# Fitting a helical minibinder to a PadR domain protein

A surface that mixes nonpolar side chains with charges and amides poses a chemical problem: a binder must cover the oily patches without stripping water from polar groups that gain no partner in return. The site on this target, a transcription regulator PadR N-terminal domain-containing protein from Chloroflexota, spreads such a mixture across helices and loops.

Target sequence: MEKKLLLLGILRGHAMHGYQMNEMLAQDAGIGMTLKKANAYQLLNKMAADGWVTHYEEQEGNRPPRRVYAIAPTGETAFQRLLRESLAAYATPQMPSVIAYNYLDELPADEAAGLLRERRQHINKRFQQLETVPSEMLQAHLGMVYLHRFYTAELEWLDEVINELDNKET

Starting binder: GVQEEVDAIGRKAEKKQAVVAKEYFEAKDAGASMDALRILLMEWLNIYDIASNQQEKAIREWKARQ

A model of the two together, with the target as the first chain:
């Protein structure tokens, strides 16, 4: 559901070549969703069969033709429905790391702390990316404001756990 | 050294981001749709990711030579 909402949302901005779509989809870290290139094309073609998107071939010079996708009026209707469904619905978030956290005591404290520092580094990369965005620009995009708060809480919690592990002798 | 290379990558990315920010606020002032503005925000984030990956690669290669 969210993958279709994402693709329709992107196409509402501009009709796009598959190449442009691939560049935007490489930026999956900030939205909590991974959409690989092959899966994106499969979904786009399915939505085209449903009439939600249109496509045509475009050729530049002697290069092979490229497929351009654009949102259709029925795709806009589907976007509006999916948006409402997504905002009203709630499911328990998938947080597979919770399982690992429950077994942290299986590791020596110094090893656990080291692994959590690696995790922290990955989260901090996402947090720092958002920190570079000018404040007025960031605040205009509520999903990014939400993610900024989410990463802040993650980093604070990890720092507390790592500090407690550092205080243990092993 | 590697720190000069890392800093140069960052400065180059900041220059590109400054252009994107200018385009963003010019488009906003011209009444561009939120969808168009969102694409410009995604460009900003992509410039950061590319630069960060280049910086990480430079550090890994430096460490491999030590």

All structures here are predicted, and every outcome comes from comparing modelled interfaces rather than from measurement. Each trial modifies the parent sequence, meaning the best design so far. Replacements are always in the binder, which meets the target through two helices.

## Trial 1: D35W

Binder Asp35, in helix 2, forms a salt bridge with target Arg12. With tryptophan here, predicted binding is essentially unchanged, and the parent sequence stands. Trp35 hydrogen bonds to the backbone of target Ile10 and lies against Gly13 and His14, which may offset the lost charge pair.

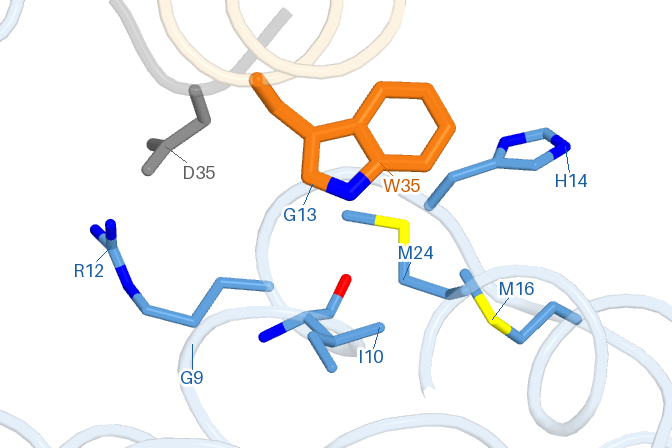
D35W near target Ile10, Arg12, Gly13 and His14, with the old side chain gray, the new one orange and target residues blue. Each close-up shows one of several predicted models, with close polar atoms joined by dashes; only those that persist from model to model count as bonds in the text.

## Trial 2: D49E

Farther along helix 2, Asp49 pairs with target Arg126, hydrogen bonds to Gln129 and touches Gln27. Lengthening it to glutamate is computed to be about neutral and is not adopted. Only the Arg126 salt bridge remains, suggesting that the other two contacts add little.

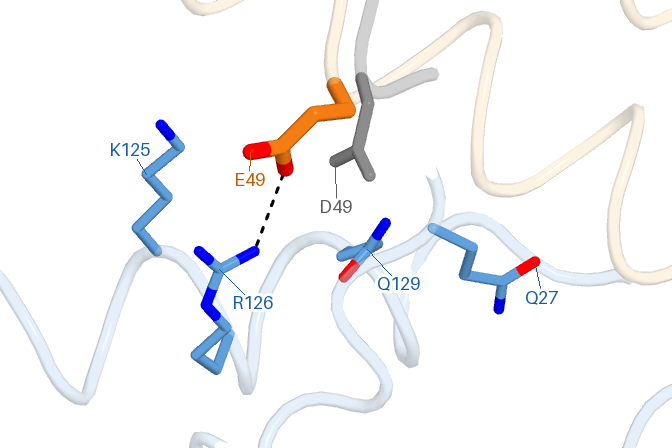
D49E with target Gln27, Lys125, Arg126 and Gln129.

## Trial 3: M34I, L37Q and N46F

In helix 2, Met34 grazes target Ala140 and His141, Leu37 grazes His141, and Asn46 rests on Gln27. The variant is predicted to bind more weakly and is set aside. Ile34 now packs against His141, while Gln37 and Phe46 keep their predecessors' partners. These contacts do not explain the decline.

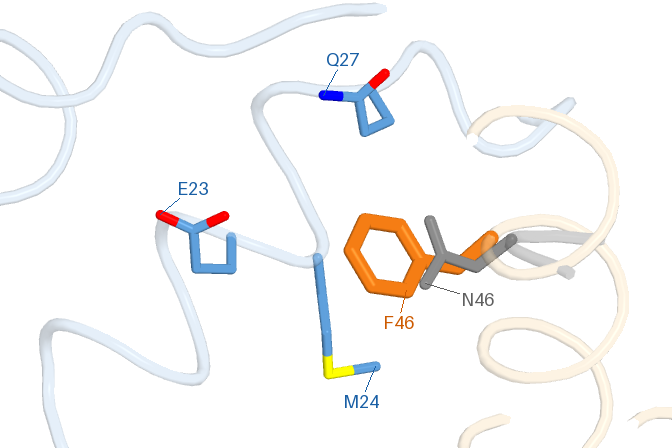
N46F beside target Glu23, Met24 and Gln27.

## Trial 4: F25M, D35S and Y48F

Phe25 in helix 1 covers target Glu136 and Met137. In helix 2, Asp35 pairs with target Arg12, and Tyr48 spans Gln128, Gln129 and Thr132. Together the replacements reduce predicted binding, so none is kept. Met25 reaches only Glu136, Ser35 merely brushes target Gly13, and Phe48 retains only Gln129. Any of these losses could contribute.

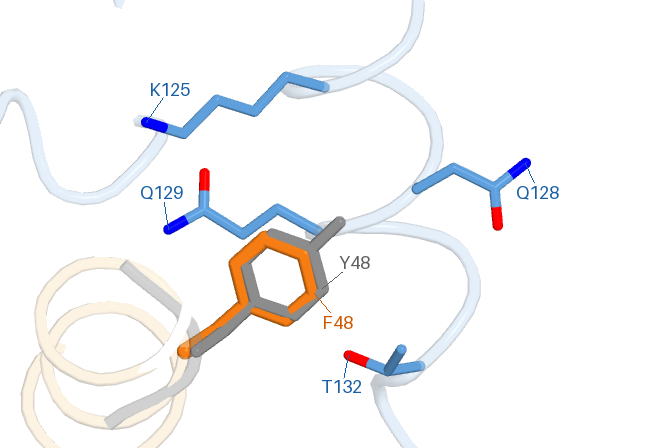
Y48F with target Gln128, Gln129 and Thr132.

## Trial 5: L37F, L41H and D49S

Binder Leu37 skims target His141, Leu41 sits among Val133, Met137 and His141, and Asp49 engages Gln27, Arg126 and Gln129. This set of helix 2 replacements is computed to be strongly unfavorable and is discarded. The binder can no longer be placed reliably. A polar ring in a largely nonpolar patch and the removal of a salt bridge are both plausible causes.

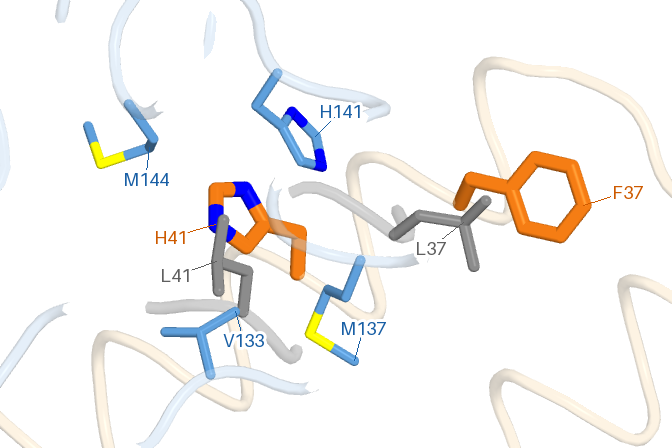
L41H and L37F near target Val133, Met137, His141 and Met144.

## Trial 6: Y24L, I39T and W44E

Tyr24 in helix 1 contacts target Met137 and hydrogen bonds to His141. In helix 2, Ile39 touches target Gly13, while Trp44 hydrogen bonds to Thr132 and covers Val133, Pro134 and Met137. Predicted binding is greatly reduced, and the parent sequence stays. The modelled complex is too uncertain to assign contacts, but the combination probably gives up too much nonpolar surface.

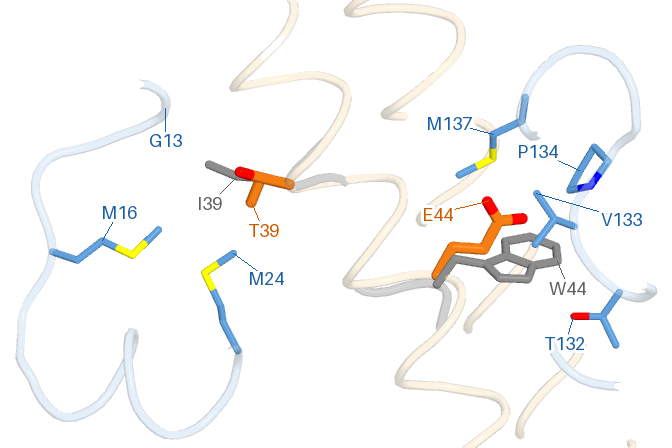
W44E and I39T, overlaid on the parent's pose, with target Gly13, Thr132, Val133, Pro134 and Met137.

## Trial 7: Y24W, D35S and R38F

Binder Tyr24 lies against target Met137 and His141, Asp35 pairs with Arg12, and Arg38, in helix 2, just reaches His141. The variant is predicted to bind more tightly and becomes the parent sequence.

Trp24 preserves the hydrogen bond to His141 and adds target Ala140 to its packing partners. Ser35 hydrogen bonds to Arg12, and Phe38 settles against target Ile31, His141 and Met144. Nearby, binder Ile39, Leu41 and Met42 gain contacts with target Ile10, Met144 and Ile31, respectively, although binder Phe25 leaves Met137. A broader hydrophobic interface is the likely benefit, but no single replacement can take the credit.

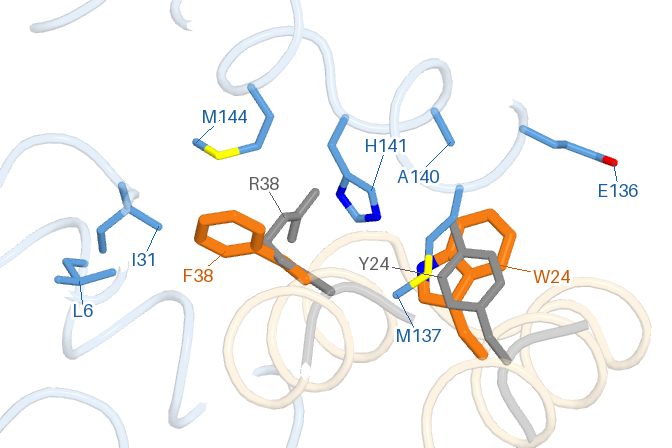
Y24W and R38F with target Ile31, Met137, Ala140, His141 and Met144.

## Trial 8: F38Y, Y48K and E56D

Along helix 2, Phe38 meets target Ile31, His141 and Met144, Tyr48 covers Gln128, Gln129 and Thr132, and Glu56 pairs with Lys125. The combination is computed to be unfavorable and is dropped. Asp56 keeps the salt bridge, but Tyr38 and Lys48 make only glancing contacts, and binder Trp44 loses its hydrogen bond to Thr132. Looser packing may be responsible.

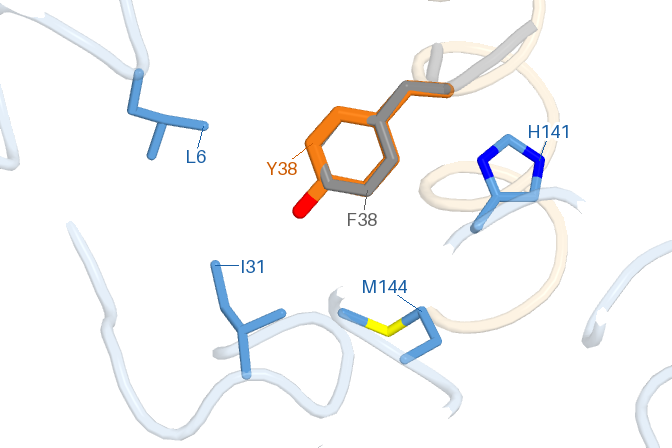
F38Y among target Leu6, Ile31, His141 and Met144.

## Trial 9: A36G

Ala36 in helix 2 makes marginal contact with target Gly13. Removing its methyl group leaves predicted binding about the same, and alanine stays. Gly36 is just as peripheral. Two binder contacts lapse elsewhere, Ile39 with target His14 and Asn46 with the backbone of target Glu23, apparently at little cost.

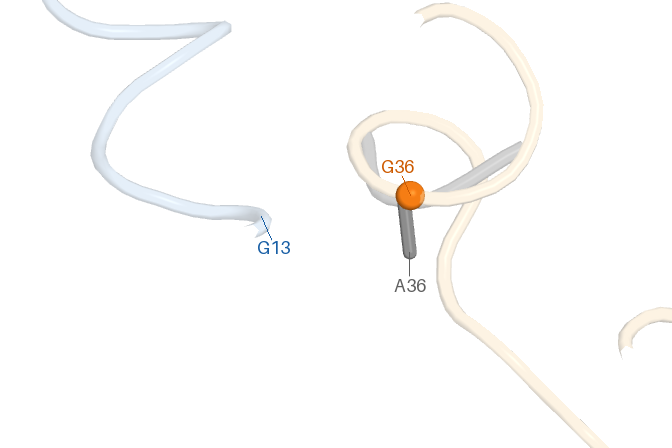
A36G opposite target Gly13.

## Trial 10: L41M

Binder Leu41 now nestles among target Val133, Met137, His141 and Met144. Methionine is computed to be roughly equivalent, so leucine is retained. Met41 touches the same four residues, as might be expected of a flexible nonpolar side chain of similar volume.

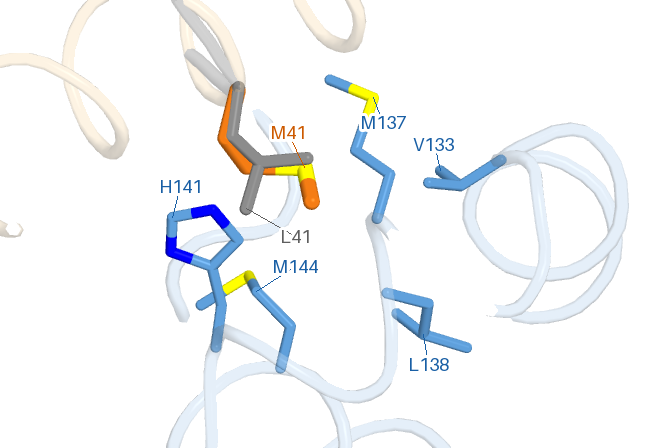
L41M with target Val133, Met137, His141 and Met144.

## Trial 11: F25A, L41I and N46S

Binder Phe25 touches target Glu136, Leu41 fills the patch just described, and Asn46 hydrogen bonds to the backbone of target Glu23. Predicted binding is reduced, and the variant is not kept. Ser46 preserves the hydrogen bond, but Ala25 has no stable partner, Ile41 misses target Val133, and binder Trp24 stops packing against target His141. Removing a ring and shifting a branch point may both loosen the fit.

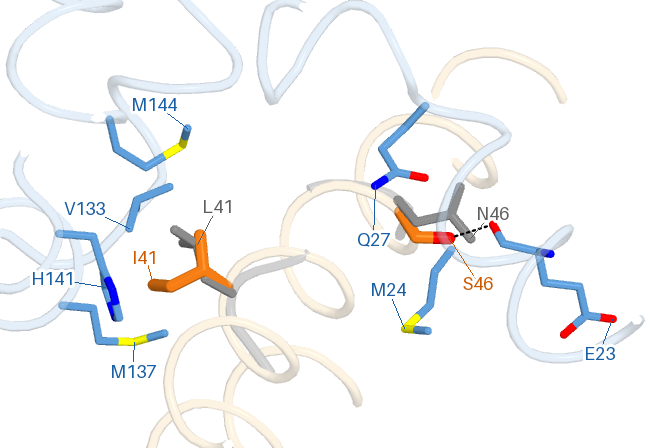
L41I and N46S with target Glu23, Gln27, Val133, Met137 and His141.

## Trial 12: W44H

Binder Trp44 hydrogen bonds to target Thr132 and spreads over Val133, Pro134 and Met137. Histidine is computed to be favorable and joins the parent sequence.

His44 still touches Thr132, Val133 and Met137 but gives up Pro134 and the hydrogen bond. Helix 1 takes over both roles: binder Gln17 bonds to Thr132 and Ala21 meets Pro134, while Phe25 regains Met137. The smaller ring may let this helix approach more closely, outweighing a lost hydrogen bond between binder Asp49 and target Gln129. A residue can thus make fewer contacts while the predicted interface improves.

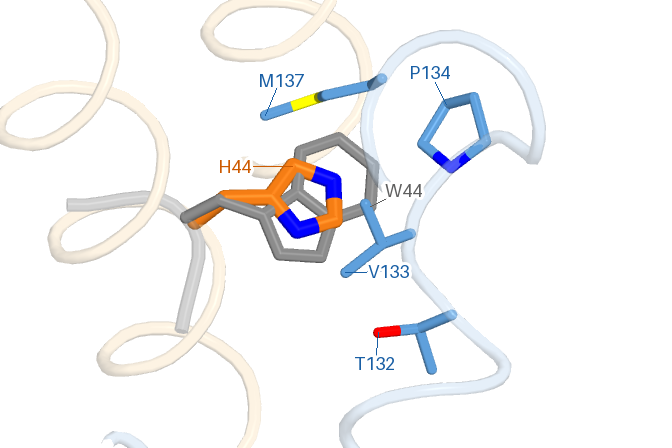
W44H beside target Thr132, Val133, Pro134 and Met137.

## Trial 13: W24K, L45M and Y48Q

Binder Trp24 covers target Met137, Ala140 and His141. Leu45 meets target Gln129 through packing and a backbone hydrogen bond, and Tyr48 spans Gln128, Gln129 and Thr132. The variant is predicted to bind far more weakly and is rejected. No dependable arrangement of the complex emerges. Exchanging two rings for flexible polar chains is a plausible cause, though Met45 may also contribute.

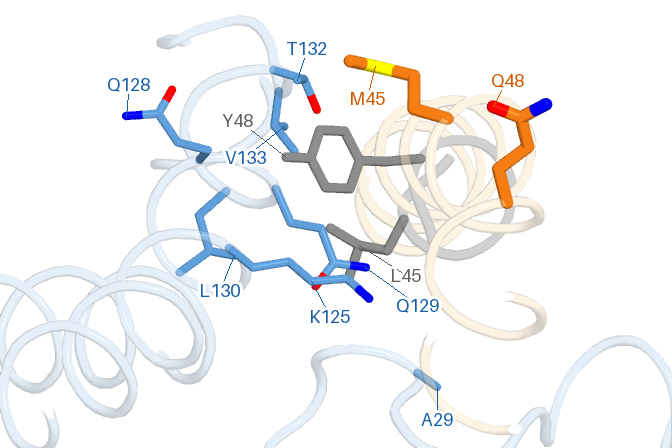
L45M and Y48Q, overlaid on the parent's pose, near target Ala29, Gln128, Gln129 and Thr132.

## Trial 14: Y48D

Here binder Tyr48, lying across target Gln128, Gln129 and Thr132, is replaced alone. Aspartate reduces predicted binding and is not adopted. It reaches only Gln129, and neighboring binder Asp49 loses its salt bridge to target Arg126. The short carboxylate seems unable to cover this helix as the ring does.

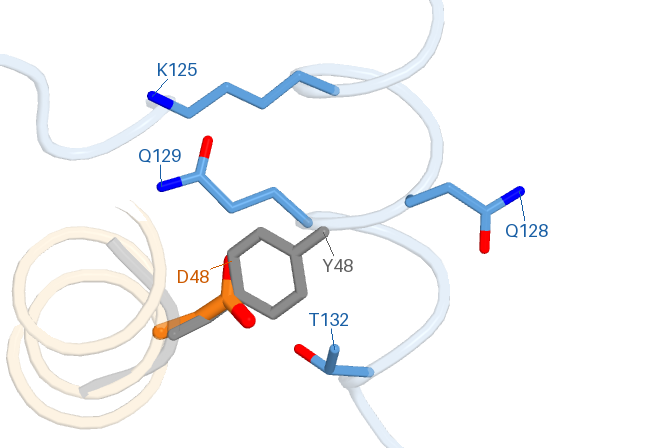
D48 in the Y48D variant, facing target Gln128, Gln129 and Thr132.

## Trial 15: Y48L

The same tyrosine, with the same three target partners, now becomes leucine. This replacement is also computed to be unfavorable, so tyrosine remains. Leu48 touches target Gln129 and Thr132 but misses Gln128. Binder Asp49 trades its Arg126 salt bridge for a hydrogen bond to Gln129, and binder Leu45 and Asn53 lose hydrogen bonds. Since both acidic and nonpolar substitutes fall short, tyrosine's reach and flat shape probably matter.

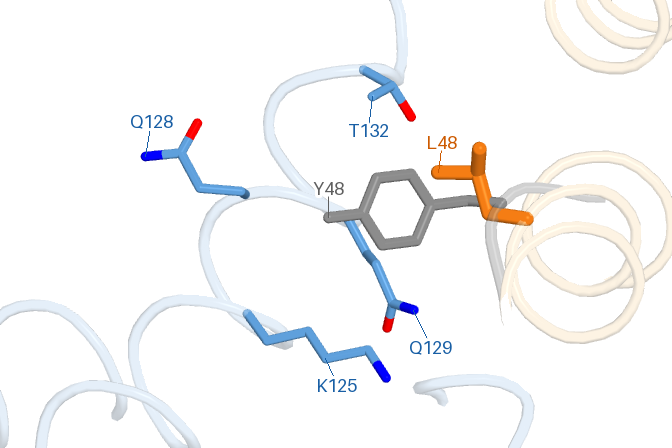
Y48L near target Lys125, Gln128, Gln129 and Thr132.

## Trial 16: A21L

Ala21 in helix 1 rests on target Pro134. With leucine, the design is predicted to bind more weakly, and alanine is kept. Leu21 touches both Pro134 and target Met137, but binder Phe25 loses those same partners. Despite some gains along helix 2, the added bulk appears to displace a useful neighbor.

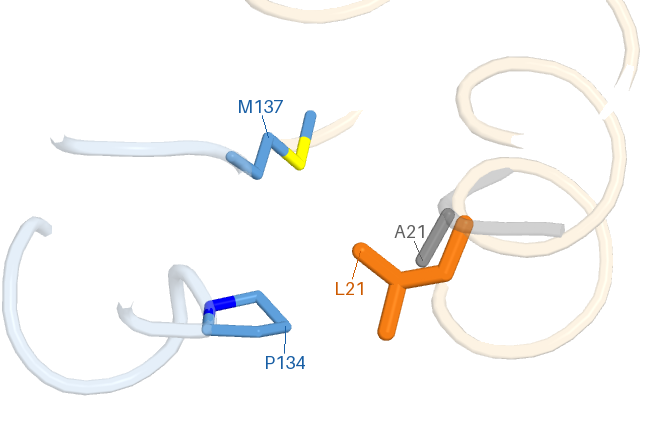
A21L against target Pro134 and Met137.

## Trial 17: F38Y

In the current parent sequence, Phe38 contacts target Ile31 and His141. Adding a hydroxyl leaves predicted binding about level, and phenylalanine stays. Tyr38 keeps only His141, but binder Met42 and Leu45 now reach target Ala29, perhaps compensating. This hints that the other replacements drove the decline in trial 8, although that parent sequence was different.

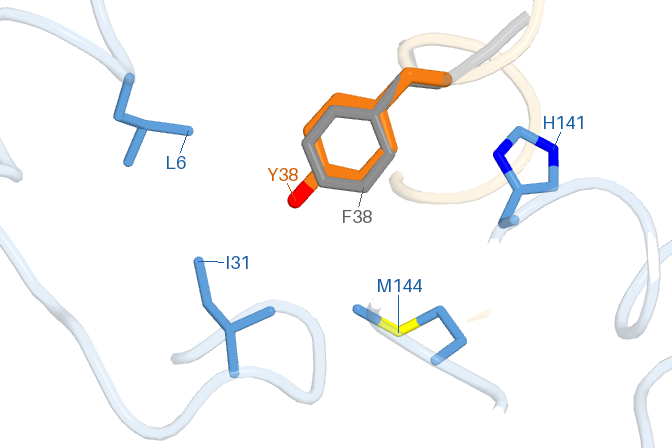
F38Y with target Leu6, Ile31, His141 and Met144.

## What the target wants from a binder

The best design overall comes from trial 12. It carries Y24W, D35S, R38F and W44H and is predicted to bind far more tightly than the starting binder.

Final sequence: GVQEEVDAIGRKAEKKQAVVAKEWFEAKDAGASMSALFILLMEHLNIYDIASNQQEKAIREWKARQ

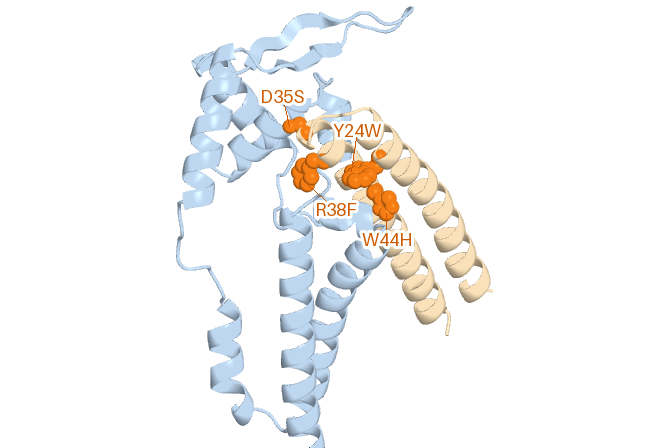
The final complex, with the target pale blue, the binder pale orange and side chains that differ from the start as orange spheres.

The predictions favor a hydrophobic cluster around target Ile31, Met137, His141 and Met144, supplied by aromatic rings at binder positions 24, 25 and 38 and leucine or methionine at 41. Binder Ile39 and Met42 extend it toward target Ile10 and Met24. Beside target Thr132 and Pro134, modest size is preferred: histidine over tryptophan at 44, and alanine over leucine at 21.

On the polar side, the models favor tyrosine at 48 across target Gln128, Gln129 and Thr132. The best design also keeps acids at 49 and 56 opposite target Lys125 and Arg126, while position 35 appears more permissive. The predictions argue against shortening Tyr48, crowding position 21, or combining replacements that put polar or charged groups in place of the nonpolar contacts at 24 and 41.